# Side-chain edits at a nanobody–RaiA interface

Target, ribosome-associated translation inhibitor RaiA from Flavobacteriaceae (possibly a single domain): MEAIFEFVQLDKSENLESFTQKKLNKLENKYNWIVRANVFFKRDENQKPDGYICEIKLSVPGPEIFAQSNENSFEAAIAQTVSDLERQCSKRKAKMTSH

Starting nanobody (VHH): QVQLVESGGGSVQAGGSLRLSCAASGNIFLVLNYGWFRQGPGKEREGVASISEFDDSTYYTDSVKGRFTISQDNAKNTIYLQMNSLKPEDTAMYFCAGSTRFDITGVPASDFQYWGRGTQVTVSS

In silico complex, binder last:
């Protein structure tokens, strides 16, 4: 799927983009109606050792699906955020099939 | 919850090959590392190999280097252990494991949170 990345006041990381893209492609394999992802990375220095924030907005049929996680690494935040998106996608899929 | 189910174990003669599979299901998006562990009769569980979900880097314990290969198929959510040139000392119950830790080094069992029930590998001389 197409993913658009923004590093909010942070240096771009190709490794984080590649890892996130891999997770999002796995999600799209399960939910093929996902159109696009907008991915935001943020750092909140006031929350050390946490404050590594990943936000993902999925363009999907119906209302946008959104998740955000705040962890002690961006990699953990990505993993948790995509996990939360999958849970919401599962609920959306159930609504699509139940009338 | 992450469920890990191993398969592909069995009996082979020394010098033979086996390919173990680990099917991952459930909340797999949380997993950052997969590993293979083994426990021989009367022995403690030891790490064999690991693969990072972040950059695909791998680790192997010295006794299996050059003989075993860990790999994964992201489309099938399956982790493999190709075991070649098997020796009687490779006889063990083999376990698939998953970790939510980003920064593991090697295969320390304490860093792995999810475990399969294991598959038996028996290598006869």
């Amino acid at each position: 799927m197409e993913a658009i990345f923004e590093f909010v006041q942070l240096d771009k990381s190709e490794n984080l983009e590649s890892f996130t893209q891999k997770k999002l492609n796995k999600l799209e394999n399960k939910y093929n109606w996902i159109v696009r992802a907008n991915v935001f990375f943020k750092r909140d220095e006031n929350q050390k050792p946490d404050g590594y924030i990943c936000e993902i907005k999925l363009s999907v049929p119906g209302p946008e699906i959104f998740a955000q996680s705040n962890e002690n690494s961006f990699e953990a935040a990505i993993a948790q955020t995509v996990s939360d998106l999958e849970r919401q996608c599962s609920k959306r899929k159930a609504k699509m099939t139940s009338h | 919850q992450v469920q890990l189910v191993e398969s592909g174990g069995g009996s082979v003669q020394a010098g033979g090959s086996l390919r173990l599979s680990c099917a991952a299901s459930g909340n797999i998006f949380l997993v950052l590392n997969y590993g293979w562990f083994r426990q021989g009769p009367g022995k403690e569980r030891e790490g064999v190999a690991s693969i990072s979900e972040f950059d695909d880097s791998t680790y192997y314990t010295d006794s299996v280097k050059g003989r075993f290969t860990i790999s994964q198929d992201n489309a099938k959510n399956t982790i493999y252990l190709q075991m070649n040139s098997l020796k009687p000392e490779d006889t063990a119950m083999y376990f698939c494991a998953g970790s939510t830790r980003f920064d593991i080094t090697g295969v320390p069992a304490s860093d792995f949170q999810y475990w399969g029930r294991g598959t038996q590998v028996t290598v006869s001389s």

The site was a largely helical surface of RaiA, with a basic cluster (Lys22, Lys23, Lys26) and two hydrophobic patches, one around Phe19 and one around Leu27 and Val82. The binder's CDR1 spanned both patches, CDR2 met the lysines and Phe19, and CDR3 touched target Glu75. Residues are numbered sequentially along each chain, not by an antibody scheme.

Nothing was measured in the laboratory: all structures were predicted, and each effect was judged from the computed interface. Each trial was built on and compared with the best design so far, called the template.

## Hydrophobic and polar contacts across the three loops

Trial 1 combined V31I in CDR1 with F54V in CDR2. Val31 had hydrogen-bonded through its backbone to target Lys23, while Phe54 lay against target Asn15, Leu16, Phe19 and Glu75. The modelled interface improved, and both edits entered the template. Ile31 kept the backbone bond, and Val54 touched only Phe19 and Glu75. Reaching Asn15 and Leu16 was apparently unnecessary, but the contacts did not explain the gain.

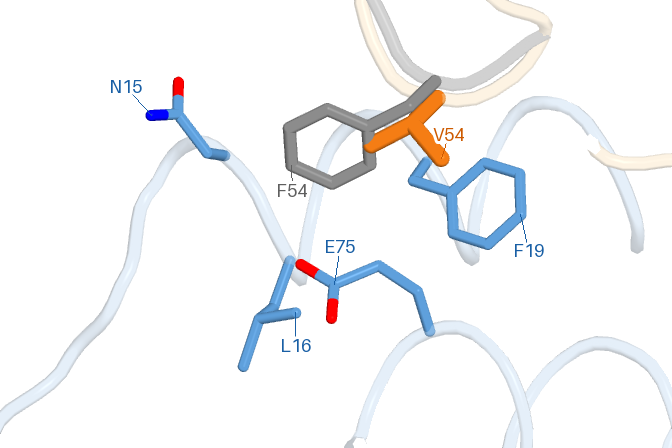
F54V beside target Asn15, Leu16, Phe19 and Glu75, with the old side chain gray, the new one orange and target residues blue. Throughout, dashed lines are the polar contacts of just the one model drawn; the description keeps to bonds found in a majority of the models.

Trial 2 introduced F29Y and D56T. In CDR1, Phe29 had nestled among target Lys26, Leu27, Val82, Ser83 and Glu86, its backbone bonded to Lys23. In CDR2, Asp56 had formed a salt bridge with target Lys22. The variant ranked far lower and could not be placed reliably on RaiA. A hydroxyl in a partly nonpolar patch, the loss of a negative charge, or both may have been responsible.

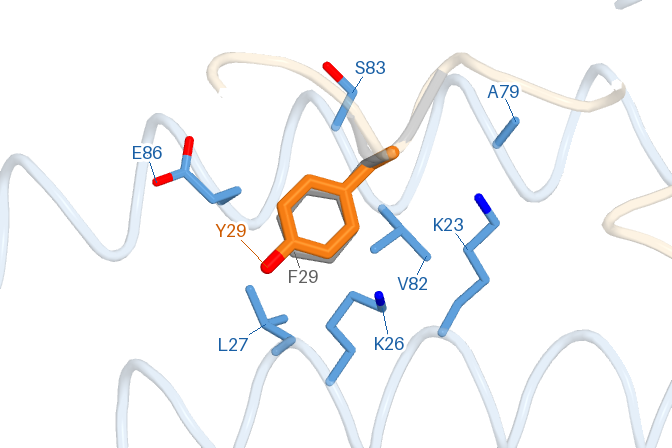
F29Y among target Lys23, Lys26, Leu27, Val82, Ser83 and Glu86.

In trial 3, V54F accompanied the CDR3 edit F102Y. Val54 had rested on target Phe19 and Glu75, and Phe102 on Glu75. The pair was predicted to diminish binding greatly. Phe54 regained target Asn15 and Leu16, and Tyr102 still met Glu75, so wider contact did not ensure a better result. The restored ring or the added hydroxyl may have fitted poorly.

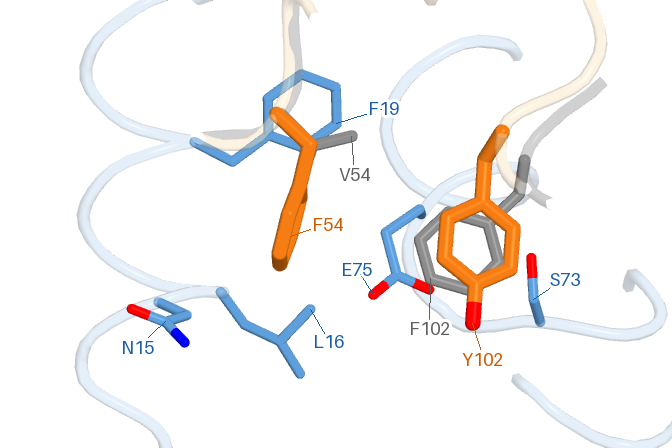
V54F and F102Y with target Asn15, Leu16, Phe19, Ser73 and Glu75.

Trial 4 made two CDR1 edits, F29N and L32N. Phe29 had covered the target's Leu27–Val82 patch, and Leu32 had leaned on target Phe19. The modelled interface deteriorated sharply, leaving no dependable binding geometry. Small polar amides probably could not replace the nonpolar surface that these residues had buried.

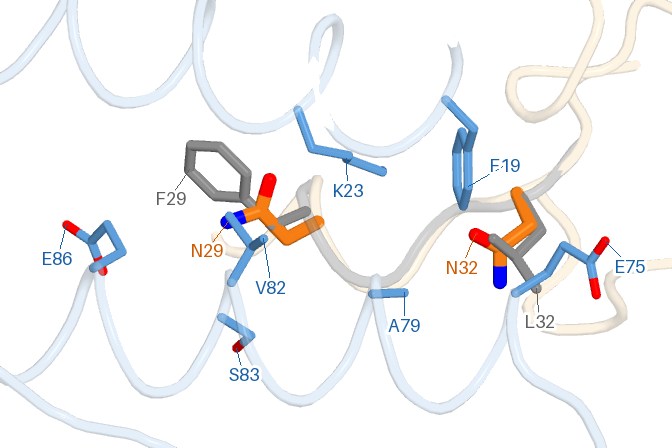
F29N and L32N laid onto the template's pose, near target Phe19, Lys23, Val82 and Glu86.

Trial 5 paired I31F with D56W, at residues that had supplied a backbone bond to target Lys23 and a salt bridge to target Lys22, respectively. This was predicted to be highly damaging, and the binder's placement became uncertain. Tryptophan cannot form a salt bridge, and either ring might have crowded its loop.

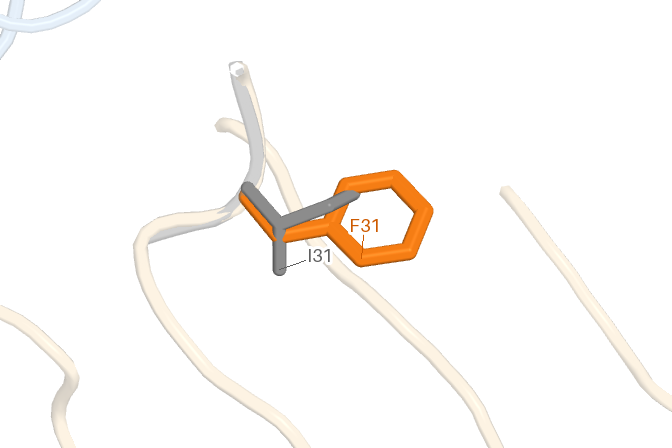
I31F laid onto the template's pose, with no target residue close enough to be drawn.

Trial 6 combined F29Y with I31Y. Both original residues had backbone bonds to target Lys23, and Phe29 also occupied the Leu27–Val82 patch. The design ranked lower, although both bonds survived and Tyr29 kept the same neighbours. Burying a hydroxyl may have carried a cost. The milder setback than in trial 2 hinted that D56T had contributed there, though neither trial isolated an edit.

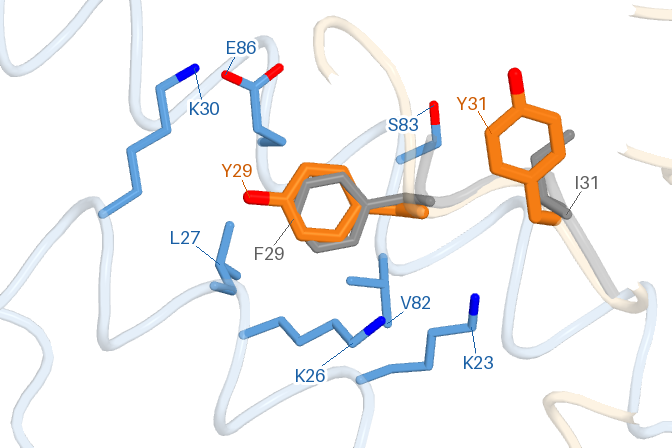
F29Y and I31Y near target Lys23, Lys26, Leu27, Val82 and Glu86.

In trial 7, L32F and D56W replaced the leucine touching target Phe19 and the aspartate paired with target Lys22. Predicted binding fell steeply, and no trustworthy arrangement of the complex emerged. D56W had now appeared in two large losses, which made it a suspect, but a ring at position 32 could also have been too bulky.

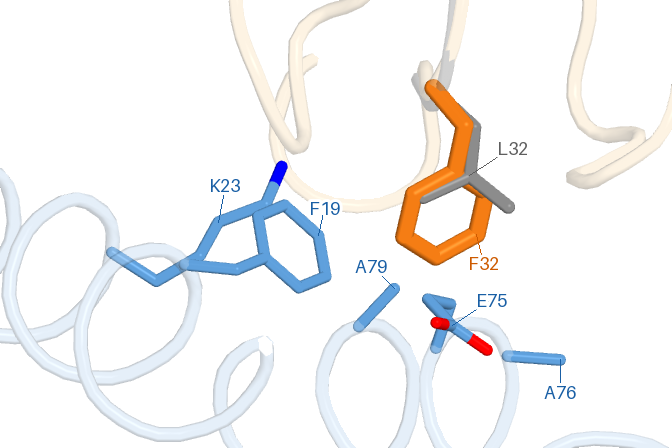
L32F laid onto the template's pose, among target Phe19, Lys23, Glu75, Ala76 and Ala79.

## The lysine cluster and the surface around target Ser83

Trial 8 introduced N27Q in CDR1 and E53Y in CDR2. Asn27 had hydrogen-bonded to target Ser83, while Glu53 made a backbone bond to target Lys22 and salt bridges to Lys22 and Lys26. The variant ranked far below the template, with its orientation unresolved. Removing an acid from beside the lysines was a plausible cause, although the longer amide at position 27 may have contributed.

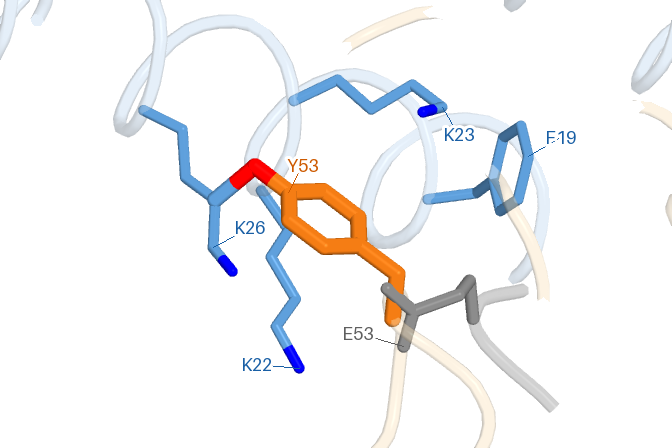
E53Y beside target Phe19, Lys22, Lys23 and Lys26.

Trial 9 combined E53D with F102L. Glu53 had bridged target Lys22 and Lys26, and Phe102 had lain against target Glu75. Together the edits were predicted to boost binding, and both were carried forward. Asp53 kept the backbone bond and both salt bridges and added a bridge to target Lys23, while Leu102 stayed on Glu75. The shorter acid may have sat more centrally among the lysines, but its effect could not be separated from that of the leucine.

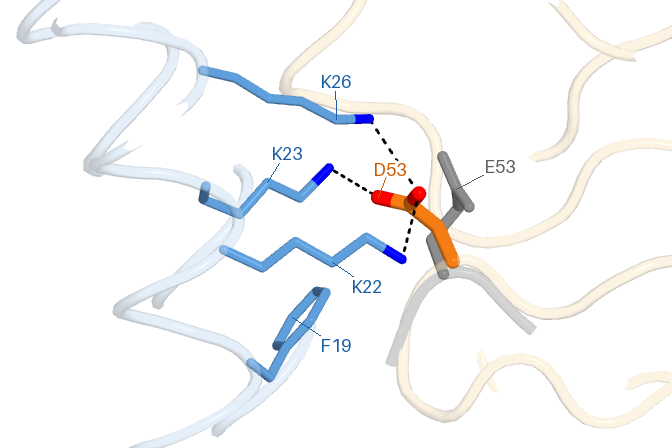
E53D beside target Phe19, Lys22, Lys23 and Lys26.

Trial 10 tested N27Y alone, at the asparagine bonded to target Ser83. The modelled interface deteriorated. Tyr27 rested against target Glu86 without the hydrogen bond, suggesting that ring packing was a poor exchange for a compact polar contact.

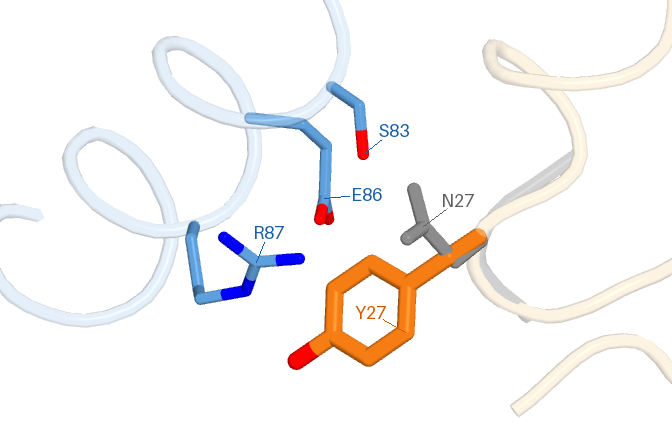
N27Y near target Ser83, Glu86 and Arg87.

In trial 11, L30G removed a CDR1 side chain that had contacted target Gln80 and Ser83. The edit was predicted to be advantageous and joined the template. Gly30 only grazed target Ala79 and Ser83, but binder Asn27 now packed against Ser83 and gained hydrogen bonds to its backbone and to target Glu86. Meanwhile, binder Asp53 lost its salt bridge to Lys26, and Asp56 its bridge to Lys22. Glycine's small size or backbone freedom probably let CDR1 settle in a way that outweighed those losses.

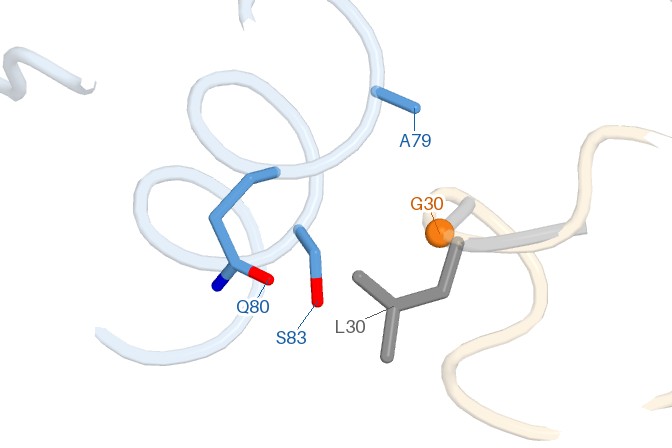
L30G near target Ala79, Gln80 and Ser83.

## The Phe19–Glu75 surface and its neighbours

Trial 12 made the single edit L32V. In the current template, Leu32 touched target Phe19, Glu75, Ala76 and Ala79. The variant ranked far lower. Val32 made only glancing contact with Phe19, Glu75 and Ala79, and binder framework residue Asn74 lost a hydrogen bond to target Lys26. Valine appeared too short to fill the space over the target's small alanines.

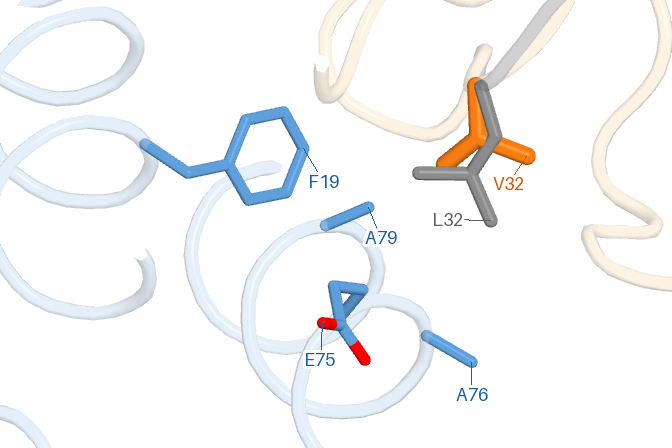
L32V among target Phe19, Glu75, Ala76 and Ala79.

Trial 13 applied D53S to the aspartate that bonded through its backbone to target Lys22 and formed salt bridges with Lys22 and Lys23. This edit alone was predicted to diminish binding severely. Ser53 scarcely reached either lysine, implying that a small polar group could not stand in for the carboxylate.

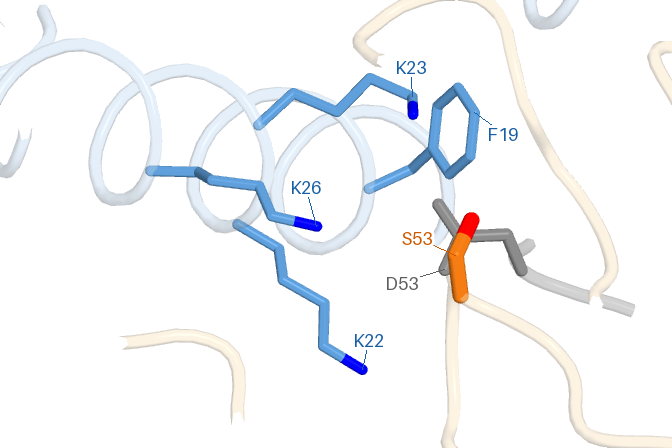
D53S beside target Phe19, Lys22, Lys23 and Lys26.

Trial 14 combined I31D and D53Y. Ile31 had held target Lys23 through its backbone, and Asp53 had paired with Lys22 and Lys23. The modelled interface deteriorated greatly, and no reliable placement was found. An acid at position 31 apparently did not compensate for removing the one at 53, and may itself have disturbed CDR1.

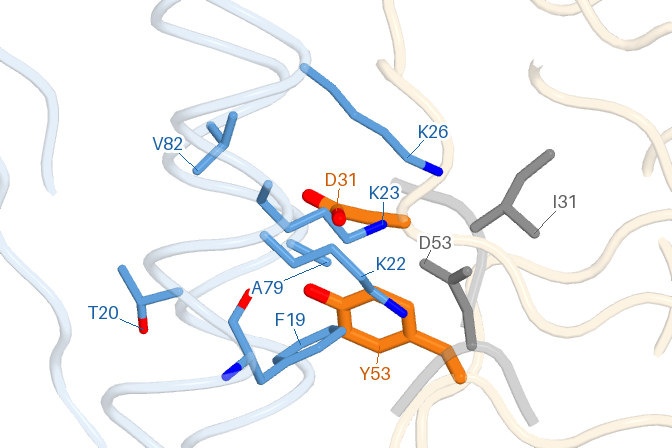
D53Y and I31D laid onto the template's pose, near target Phe19, Lys22, Lys23 and Lys26.

In trial 15, V54I and L102R altered two residues that touched target Glu75, with Val54 also on Phe19. The combination was predicted to be very damaging and left the complex poorly defined. Arginine might have been expected to pair with Glu75, but every modelled contact from position 102 had been a packing contact. A long charged chain may have suited that role badly, or the extra bulk at 54 may have interfered.

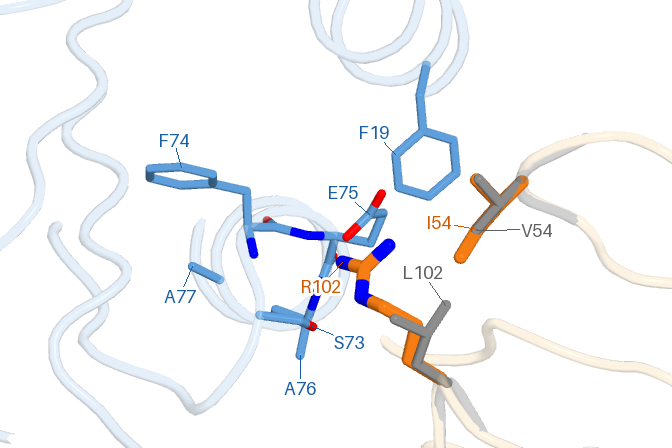
V54I and L102R laid onto the template's pose, near target Phe19, Ser73, Glu75 and Ala76.

Trial 16 paired F29W with L102H. Phe29 had been surrounded by target Lys26, Leu27, Lys30, Val82, Ser83 and Glu86, and Leu102 had met Glu75. The design ranked much lower. Trp29 kept the Lys23 backbone bond and all those neighbours except Lys30, and His102 remained on Glu75. However, the binder shifted, and its Asn27 lost the contacts gained in trial 11. The larger indole may have displaced CDR1, although a role for histidine could not be excluded.

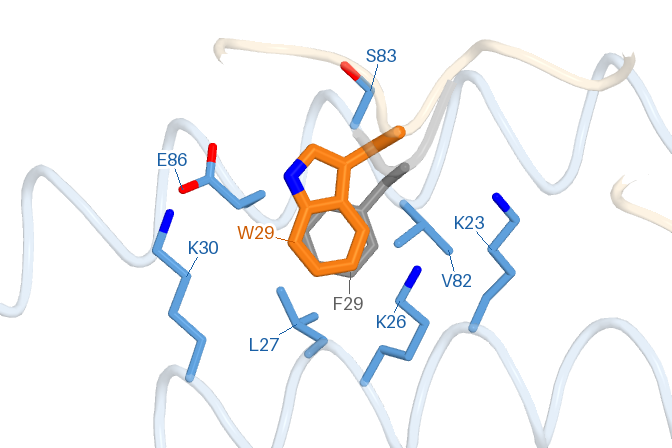
F29W among target Lys23, Lys26, Leu27, Lys30, Val82, Ser83 and Glu86.

Trial 17 tested L32I at the leucine lying on target Phe19, Glu75, Ala76 and Ala79. The edit was predicted to be tolerated, ranking about level with the template, which kept Leu32. Ile32 lost Phe19 but retained the other contacts. Set against L32V, this suggested that side-chain volume mattered more here than branching.

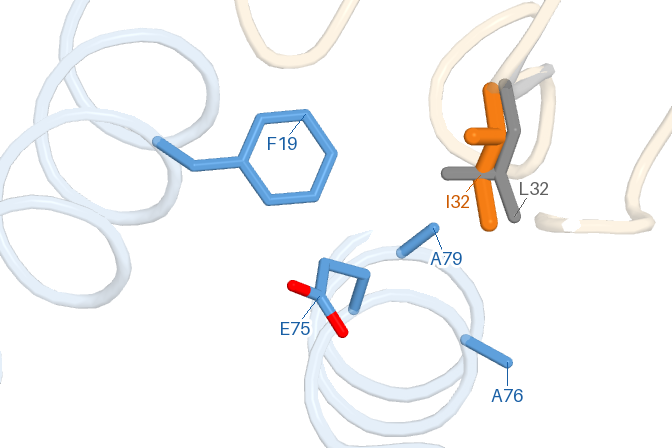
L32I among target Phe19, Glu75, Ala76 and Ala79.

Trial 18 introduced V54M where valine had contacted target Phe19 and Glu75. The variant ranked lower. Met54 touched the same residues, so the contacts offered no clear explanation, though ordering a flexible chain without gaining a partner may have been costly.

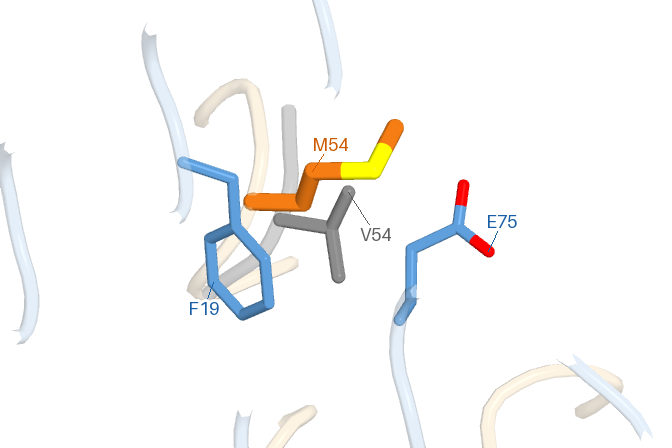
V54M beside target Phe19 and Glu75.

## The interface as a whole

The best design came from trial 11. It carried L30G, V31I, E53D, F54V and F102L, ranked far higher than the starting nanobody, and had a confidently predicted interface.

Final nanobody: QVQLVESGGGSVQAGGSLRLSCAASGNIFGILNYGWFRQGPGKEREGVASISDVDDSTYYTDSVKGRFTISQDNAKNTIYLQMNSLKPEDTAMYFCAGSTRLDITGVPASDFQYWGRGTQVTVSS

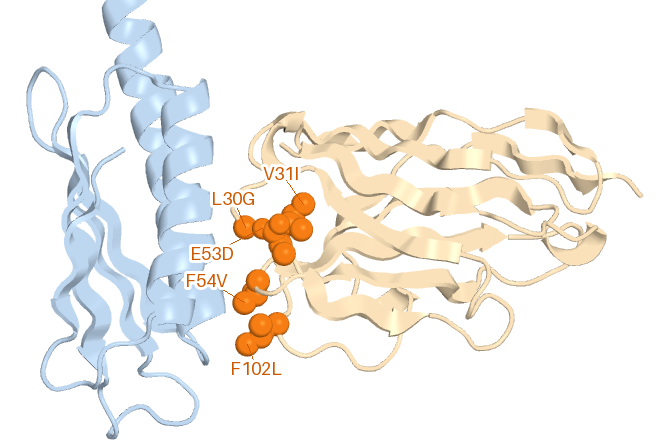
The whole final complex, with the target pale blue, the binder pale orange and side chains that differ from the start as orange spheres.

Against this RaiA surface, the predictions favored a CDR1 with phenylalanine at 29 on the target's Leu27–Val82 patch, and leucine or isoleucine at 32 over target Glu75, Ala76 and Ala79. They preferred asparagine at 27 for hydrogen bonds to target Ser83 and Glu86, with glycine at 30 apparently making room. The target's lysines were best met by an acid at binder position 53, supported by backbone bonds from Phe29 and Ile31 to Lys23 and by hydrogen bonds from framework Asn74 and Asn77 to Lys26. Near target Phe19 and Glu75, the favored design used the modest aliphatic residues Val54 and Leu102, although each arrived with another edit.

Single edits argued against tyrosine at 27, valine at 32, serine in place of the acid at 53, and methionine at 54. Less certainly, paired edits argued against polar or larger residues at 29, aromatic or acidic residues at 31, asparagine or phenylalanine at 32, and polar or charged residues at 102. They also cautioned against replacing Asp56, even though its salt bridge was absent from the best design. Overall, the predictions favored closely sized hydrophobic side chains and a well-placed negative charge over added bulk.